# Side-chain replacements in a minibinder for a Corynebacterium DUF306 protein

The target is a DUF306 domain-containing protein from Corynebacterium.

Target sequence: MARALYALATAAALTLSACGAKEDIWQVTAVYTDPSVPGDLPADAHGSANFSLSGSTVHGTTPCALVTAQVTLEDEQVSIDSVDMRPRSGVDCTGGRLHTHEQLASLLEPGLLFDVNVHPNSRLSLVKVDPDVVDTPIITLRKL

Starting binder: MREYRRFLDELVEEIAERYGIPPMRVRALLFEIAFELGEEGVREVKRRAAENPDGDFPEIAREVREAAA

Modelled complex:
Amino acid sequence: MARALYALATAAALTLSACGAKEDIWQVTAVYTDPSVPGDLPADAHGSANFSLSGSTVHGTTPCALVTAQVTLEDEQVSIDSVDMRPRSGVDCTGGRLHTHEQLASLLEPGLLFDVNVHPNSRLSLVKVDPDVVDTPIITLRKL
Amino acid sequence: MREYRRFLDELVEEIAERYGIPPMRVRALLFEIAFELGEEGVREVKRRAAENPDGDFPEIAREVREAAA
């Protein structure tokens, strides 16, 4: 009984669809791609990677690029179907911005699948799914 | 900075080994604590983990965040 009710509530959380609310903007707060390195963003990259979802389309930025991606969201997972990434003009794509951009670019590729974990205080984790790897990359985000 | 970074690295290794959780997931959980509660929150998580070594680390971390809220 209780599991079925929670499953229905989880399905109702798909109100992230355009039908249910204004589009939220999710700011990247950390990116983990190396288990020996802290994932927090460099100071010069903070605030420069943001994403929103409208229907099945993700629009956003990395520190160095404009991103448009087609995704499929199902069963608390998101998969990337296609990605268009174009350089941002007028930005200084060096140092921490370049580092963070390269991390995100490596995780925004067609065919990749992420578990979506919802946390308190309007925060999300995207954990890369890879059955051959124990410790996979993670992106953390907060709602603005 | 050197001192906290070493402390953090050692804690990540300890938690990952004790609870069988991948190191990057441990880092992400500790980051959420540090972001909201600072270093004091991370030290509280270490203390509670030592008190409950057979427990569920994600739940321990969640409880620290909730107790401080």

All structures and binding effects here come from computation rather than measurement.

## Leu29→Met

Leu29→Met, in the binder's second helix, is predicted to boost binding, and this mutant becomes the running best. The starting design has no reliable placement on the target, and Met29 makes no lasting contact with it, so the contacts leave the gain unexplained.

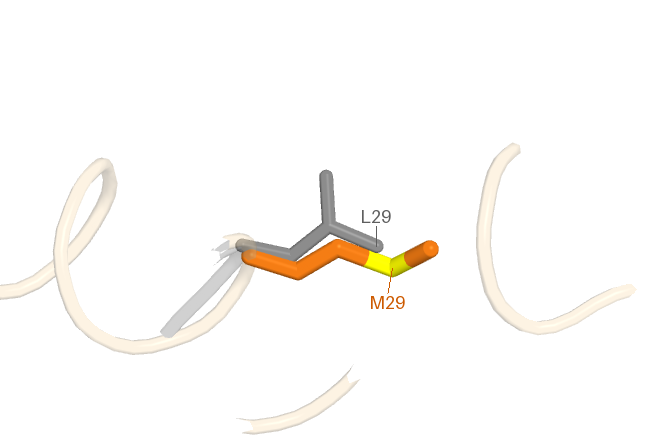
Leu29→Met, with the old side chain gray and the new one orange; target residues, blue in these close-ups, are too distant to appear. Only one of the repeated predictions is pictured each time, with dashes for its possible hydrogen bonds; a bond that most other predictions lack is treated as absent in the text.

## Tyr4→Leu and Ala28→Arg

The mutant with Tyr4→Leu and Ala28→Arg ranks far lower and cannot be placed reliably. Tyr4, in the first helix, has no stable target contact, whereas Ala28, in the second, rests against target Tyr32. A long, charged arginine may crowd that spot, though either replacement could be responsible.

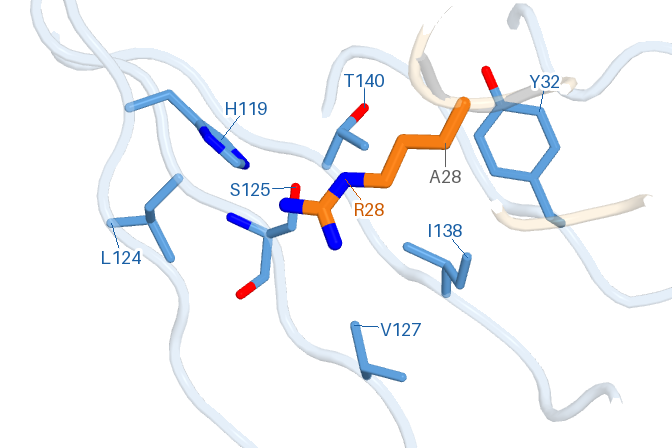
Ala28→Arg, overlaid on the earlier pose, near target Tyr32, His119, Ile138 and Thr140.

## Arg5→Gln

Arg5→Gln is expected to hurt binding. From the first helix, Arg5 lies against target Pro38; with glutamine, the binding position becomes uncertain. The shorter side chain may reach the proline less well.

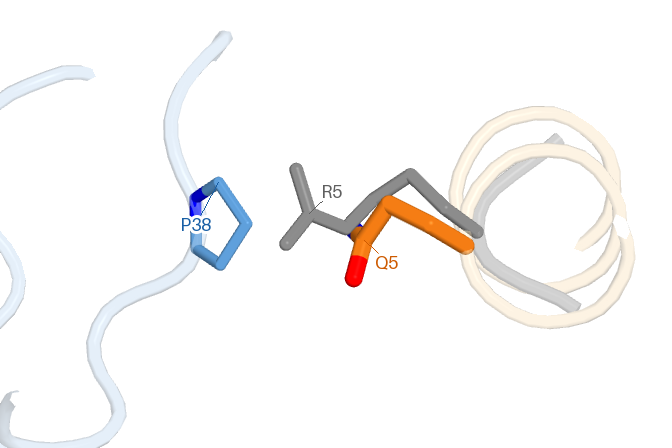
Arg5→Gln beside target Pro38.

## Phe35→Leu and Glu36→Asp

With Phe35→Leu and Glu36→Asp in the second helix, the binder is predicted to bind much more tightly, and both are carried forward. Phe35 touches target Arg123 and Arg142, while the smaller leucine keeps only Arg123. Glu36 hydrogen-bonds to target Asn121, whereas aspartate forms a salt bridge with Arg123. The shorter acid may position its charge better, but the two contributions cannot be separated.

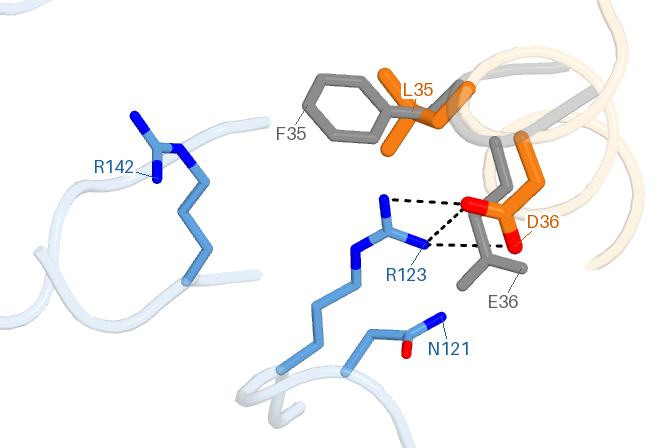
Phe35→Leu and Glu36→Asp with target Asn121, Arg123 and Arg142.

## Met24→Gly

Met24→Gly is predicted to diminish binding sharply. In the second helix, Met24 nestles between target segments Tyr32–Pro35 and Asp135–Pro137, and its backbone hydrogen-bonds to Asp135. Glycine leaves no dependable pose, probably because it removes the side chain that fills this space; it can also loosen a helix.

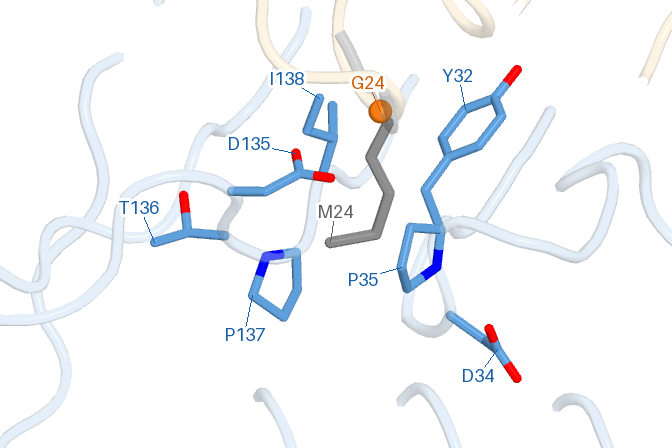
Met24→Gly, overlaid on the earlier pose, among target Tyr32, Pro35, Asp135 and Pro137.

## Arg27→Met and Phe31→His

Pairing Arg27→Met with Phe31→His, both in the second helix, gives a mutant far inferior by the score. Arg27 lies along target Tyr32, Val37 and Pro38 and hydrogen-bonds to the backbone of Pro35 and Ser36. Methionine touches Tyr32, Pro35 and Pro38 but cannot donate those bonds. Histidine trades Phe31's contacts with target Thr29, Ala30 and Asp40 for a hydrogen bond to Tyr32. Binder Pro23 and Met24 also lose some packing, so the cause may be spread out.

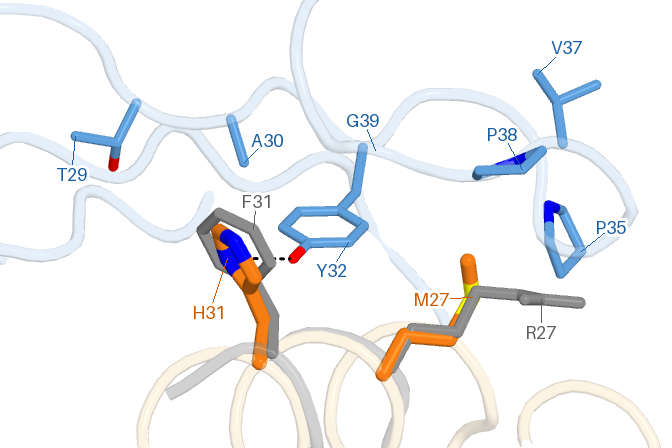
Arg27→Met and Phe31→His near target Thr29, Ala30, Tyr32, Pro35 and Pro38.

## Arg27→Met and Glu32→Leu

Arg27→Met with Glu32→Leu ranks far below the running best, and its placement is uncertain. The mutant gives up both Arg27's hydrogen bonds to the target backbone and the salt bridge from binder Glu32 to target Arg123. Losing polar links at separate points along the helix may be too much together.

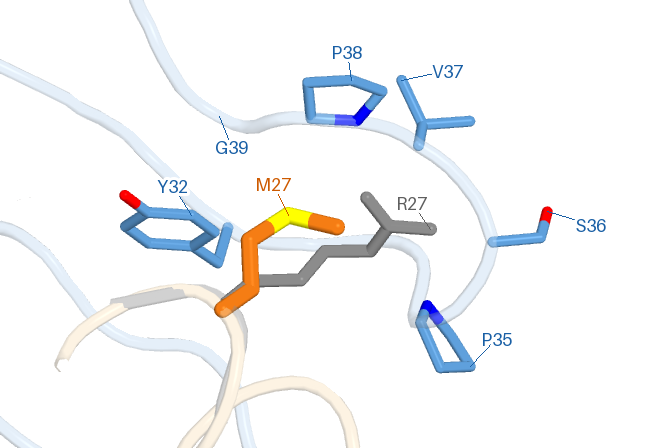
Arg27→Met, overlaid on the earlier pose, beside target Tyr32 and Pro35–Gly39.

## Arg27→Phe and Leu35→Gln

Arg27→Phe and Leu35→Gln together are expected to hurt considerably. No convincing pose remains. Phenylalanine cannot reproduce Arg27's hydrogen bonds, and polar glutamine may pack less well than Leu35 against target Arg123. Either change could account for the drop.

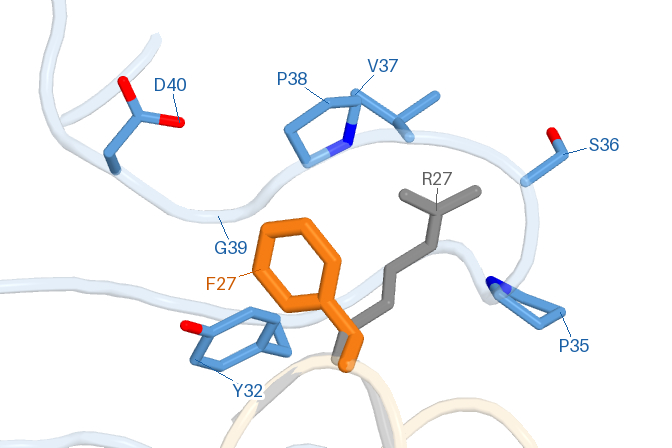
Arg27→Phe, overlaid on the earlier pose, beside target Tyr32 and Pro35–Asp40.

## Arg5→Ser and Ala28→Met

The binder carrying Arg5→Ser and Ala28→Met is predicted to bind much more weakly and has no settled position. In the running best, Arg5 touches target Pro38 and hydrogen-bonds to the backbone of Ser36, a reach serine probably lacks. Methionine, like arginine earlier, may be too large for Ala28's place against target Tyr32, although neither enlargement is tested alone.

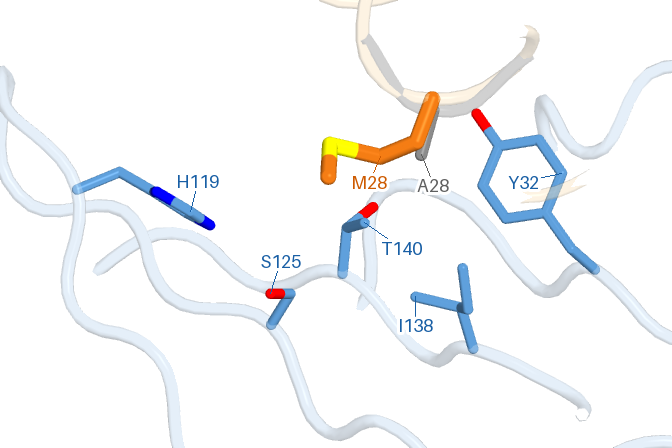
Ala28→Met, overlaid on the earlier pose, near target Tyr32, His119, Ile138 and Thr140.

## Asp36→His

Asp36→His ranks far lower. Histidine removes the negative charge that pairs with target Arg123, and the binder can no longer be placed with confidence. This single replacement suggests that a compact acid suits the site, though histidine's bulk could also matter.

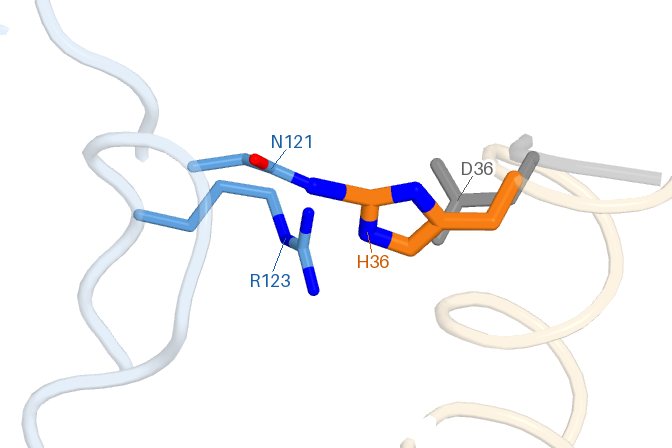
Asp36→His with target Asn121 and Arg123.

## Phe31→His and Glu32→Leu

Combining Phe31→His and Glu32→Leu is superior by the score, making this mutant the running best. His31 loses phenylalanine's contact with target Asp40 but keeps Thr29 and Ala30, adds Thr140, and hydrogen-bonds to both threonines. Leu32 exchanges the salt bridge for packing against target His119, Arg123 and Thr140.

Elsewhere, binder Leu35 reaches target Thr29, Asp36 touches Asn121, and Arg65 hydrogen-bonds to the backbone of Pro120, while binder Pro23 and Met24 lose contact with Asp135 and Pro137, respectively. The helix seems to sit better on the target's strands. Each replacement fares badly alongside Arg27→Met, so their effects appear to depend on their neighbors.

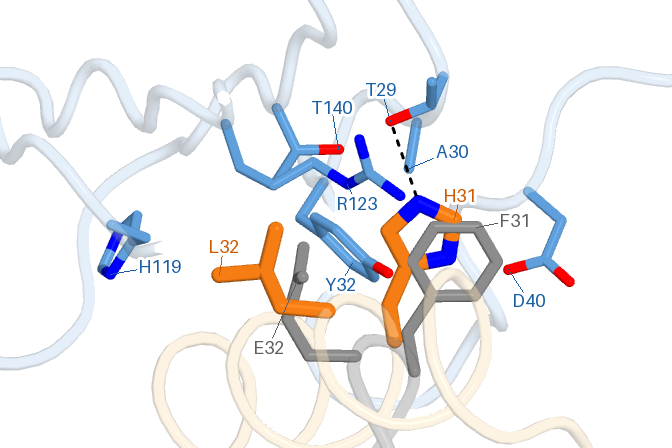
Phe31→His and Glu32→Leu with target Thr29, Ala30, His119, Arg123 and Thr140.

## Arg27→Met

On its own, Arg27→Met leaves predicted binding about unchanged, and the running best keeps arginine. Methionine touches target Tyr32 and Pro35 but loses Val37, Pro38 and the hydrogen bond to Pro35's backbone. Those links appear dispensable once His31 and Leu32 are present, which cautions against blaming position 27 alone for the earlier drops.

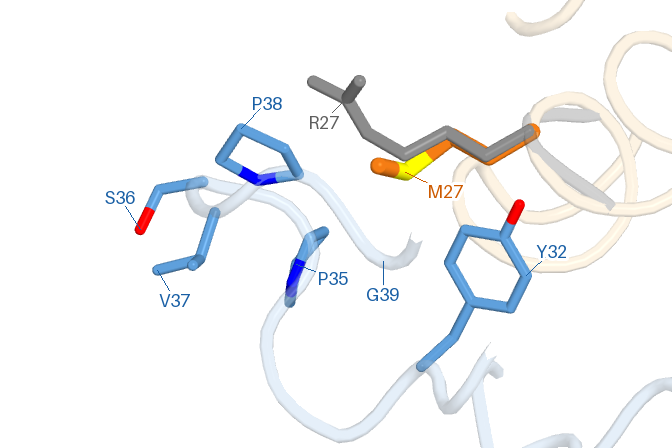
Arg27→Met beside target Tyr32 and Pro35–Gly39.

## Asp9→Tyr and Leu32→Ile

Asp9→Tyr with Leu32→Ile is predicted to diminish binding greatly. Asp9, in the first helix, only grazes target Pro38, and tyrosine finds no lasting partner. Ile32 touches the same residues as leucine, yet binder Arg27 loses target Val37 and Arg65 loses its bond to Pro120. Isoleucine's branch near the backbone might shift the helix, but the contacts do not clearly explain so large a drop.

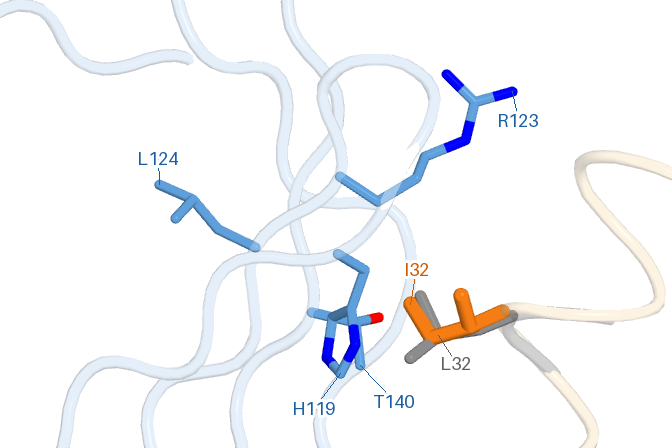
Leu32→Ile with target His119, Arg123, Leu124 and Thr140.

## His31→Leu and Leu32→Glu

The His31→Leu, Leu32→Glu mutant is far inferior by the score and lacks a reliable pose. Leucine cannot make His31's hydrogen bonds to target Thr29 and Thr140, and glutamate puts a charge where Leu32 packs. Since Glu32 is tolerated beside Phe31, the trouble may lie with Leu31 or with the combination.

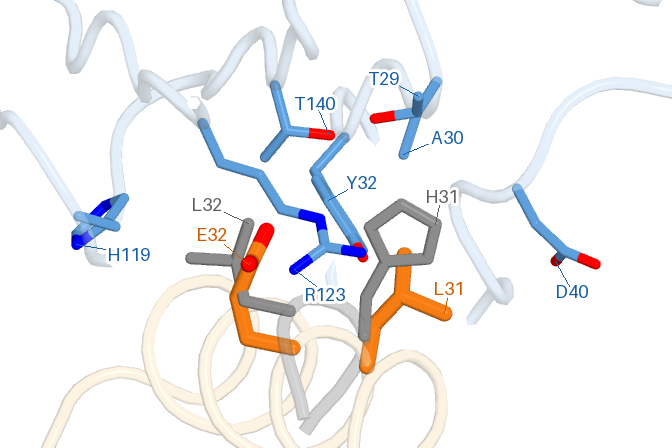
His31→Leu and Leu32→Glu with target Thr29, Ala30, His119, Arg123 and Thr140.

## Leu32→Ala and Leu35→Met

Leu32→Ala plus Leu35→Met is predicted to bind more weakly. Alanine gives up leucine's packing, leaving a hydrogen bond from its backbone to target Arg123, while Met35 keeps Leu35's partners. His31 slips off target Thr29 and Ala30 and bonds to Tyr32, and binder Pro23 and Met24 regain their earlier contacts. This partial reversal suggests that Leu32 helps position His31, though Met35 may contribute.

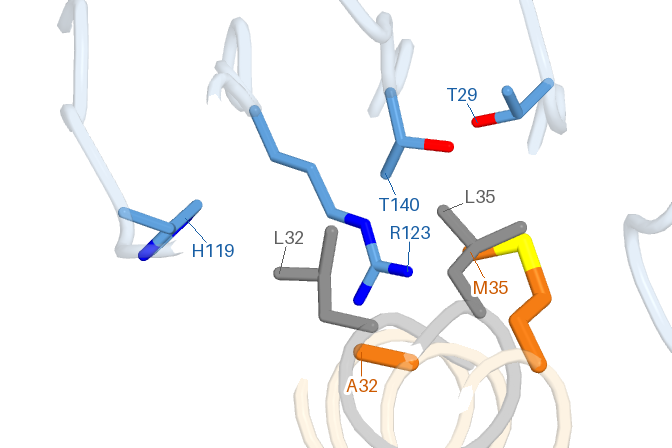
Leu32→Ala and Leu35→Met with target Thr29, His119, Arg123 and Thr140.

## Arg25→Glu and Leu35→Val

Arg25→Glu and Leu35→Val are expected to hurt substantially as a pair, and the pose becomes uncertain. Arg25, in the second helix, rests on target Ile138; glutamate shortens the side chain and reverses its charge. Valine may be too short to span target Thr29 and Arg123 as Leu35 does. Their separate effects are unknown.

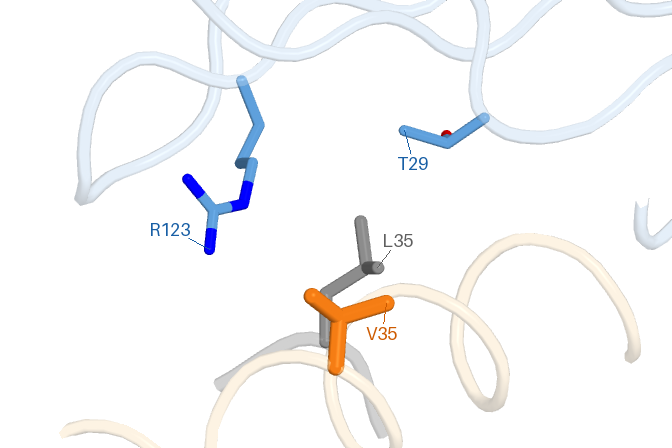
Leu35→Val, overlaid on the earlier pose, with target Thr29 and Arg123.

## What this target wants from a binder

The best design carries Leu29→Met, Phe31→His, Glu32→Leu, Phe35→Leu and Glu36→Asp. It ranks far above the start and has a confidently modelled interface.

Final binder: MREYRRFLDELVEEIAERYGIPPMRVRAMLHLIALDLGEEGVREVKRRAAENPDGDFPEIAREVREAAA

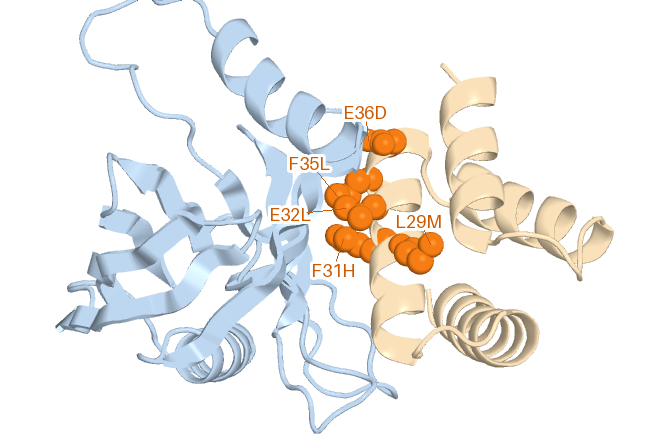
The final complex, with the target pale blue, the binder pale orange and the changed side chains as orange spheres.

The predictions favor an interface carried by the binder's second helix. At one end, they favor a long nonpolar side chain, Met24, between the target loops containing Pro35 and Asp135. At the other, they favor a short acid, Asp36, beside target Asn121 and Arg123. Single replacements support both, as they do Arg5 against target Pro38 and, without a contact to explain it, Met29.

Between those ends, the evidence comes from paired changes. It favors a small Ala28 against target Tyr32 and Ile138, a hydrogen-bonding His31 at Thr29 and Thr140, and leucines at binder positions 32 and 35 around target Arg123. Binder Pro22, Arg25 and Arg65 add contacts at the edges, and position 27 accepts arginine or methionine in the final design.

The predictions most clearly disfavor stripping away Met24's side chain, swapping Asp36 for histidine or shortening Arg5. More tentatively, they argue against bulk at 28, leucine at 31, an acid at 25, and smaller, more polar or β-branched substitutes for Leu32 and Leu35.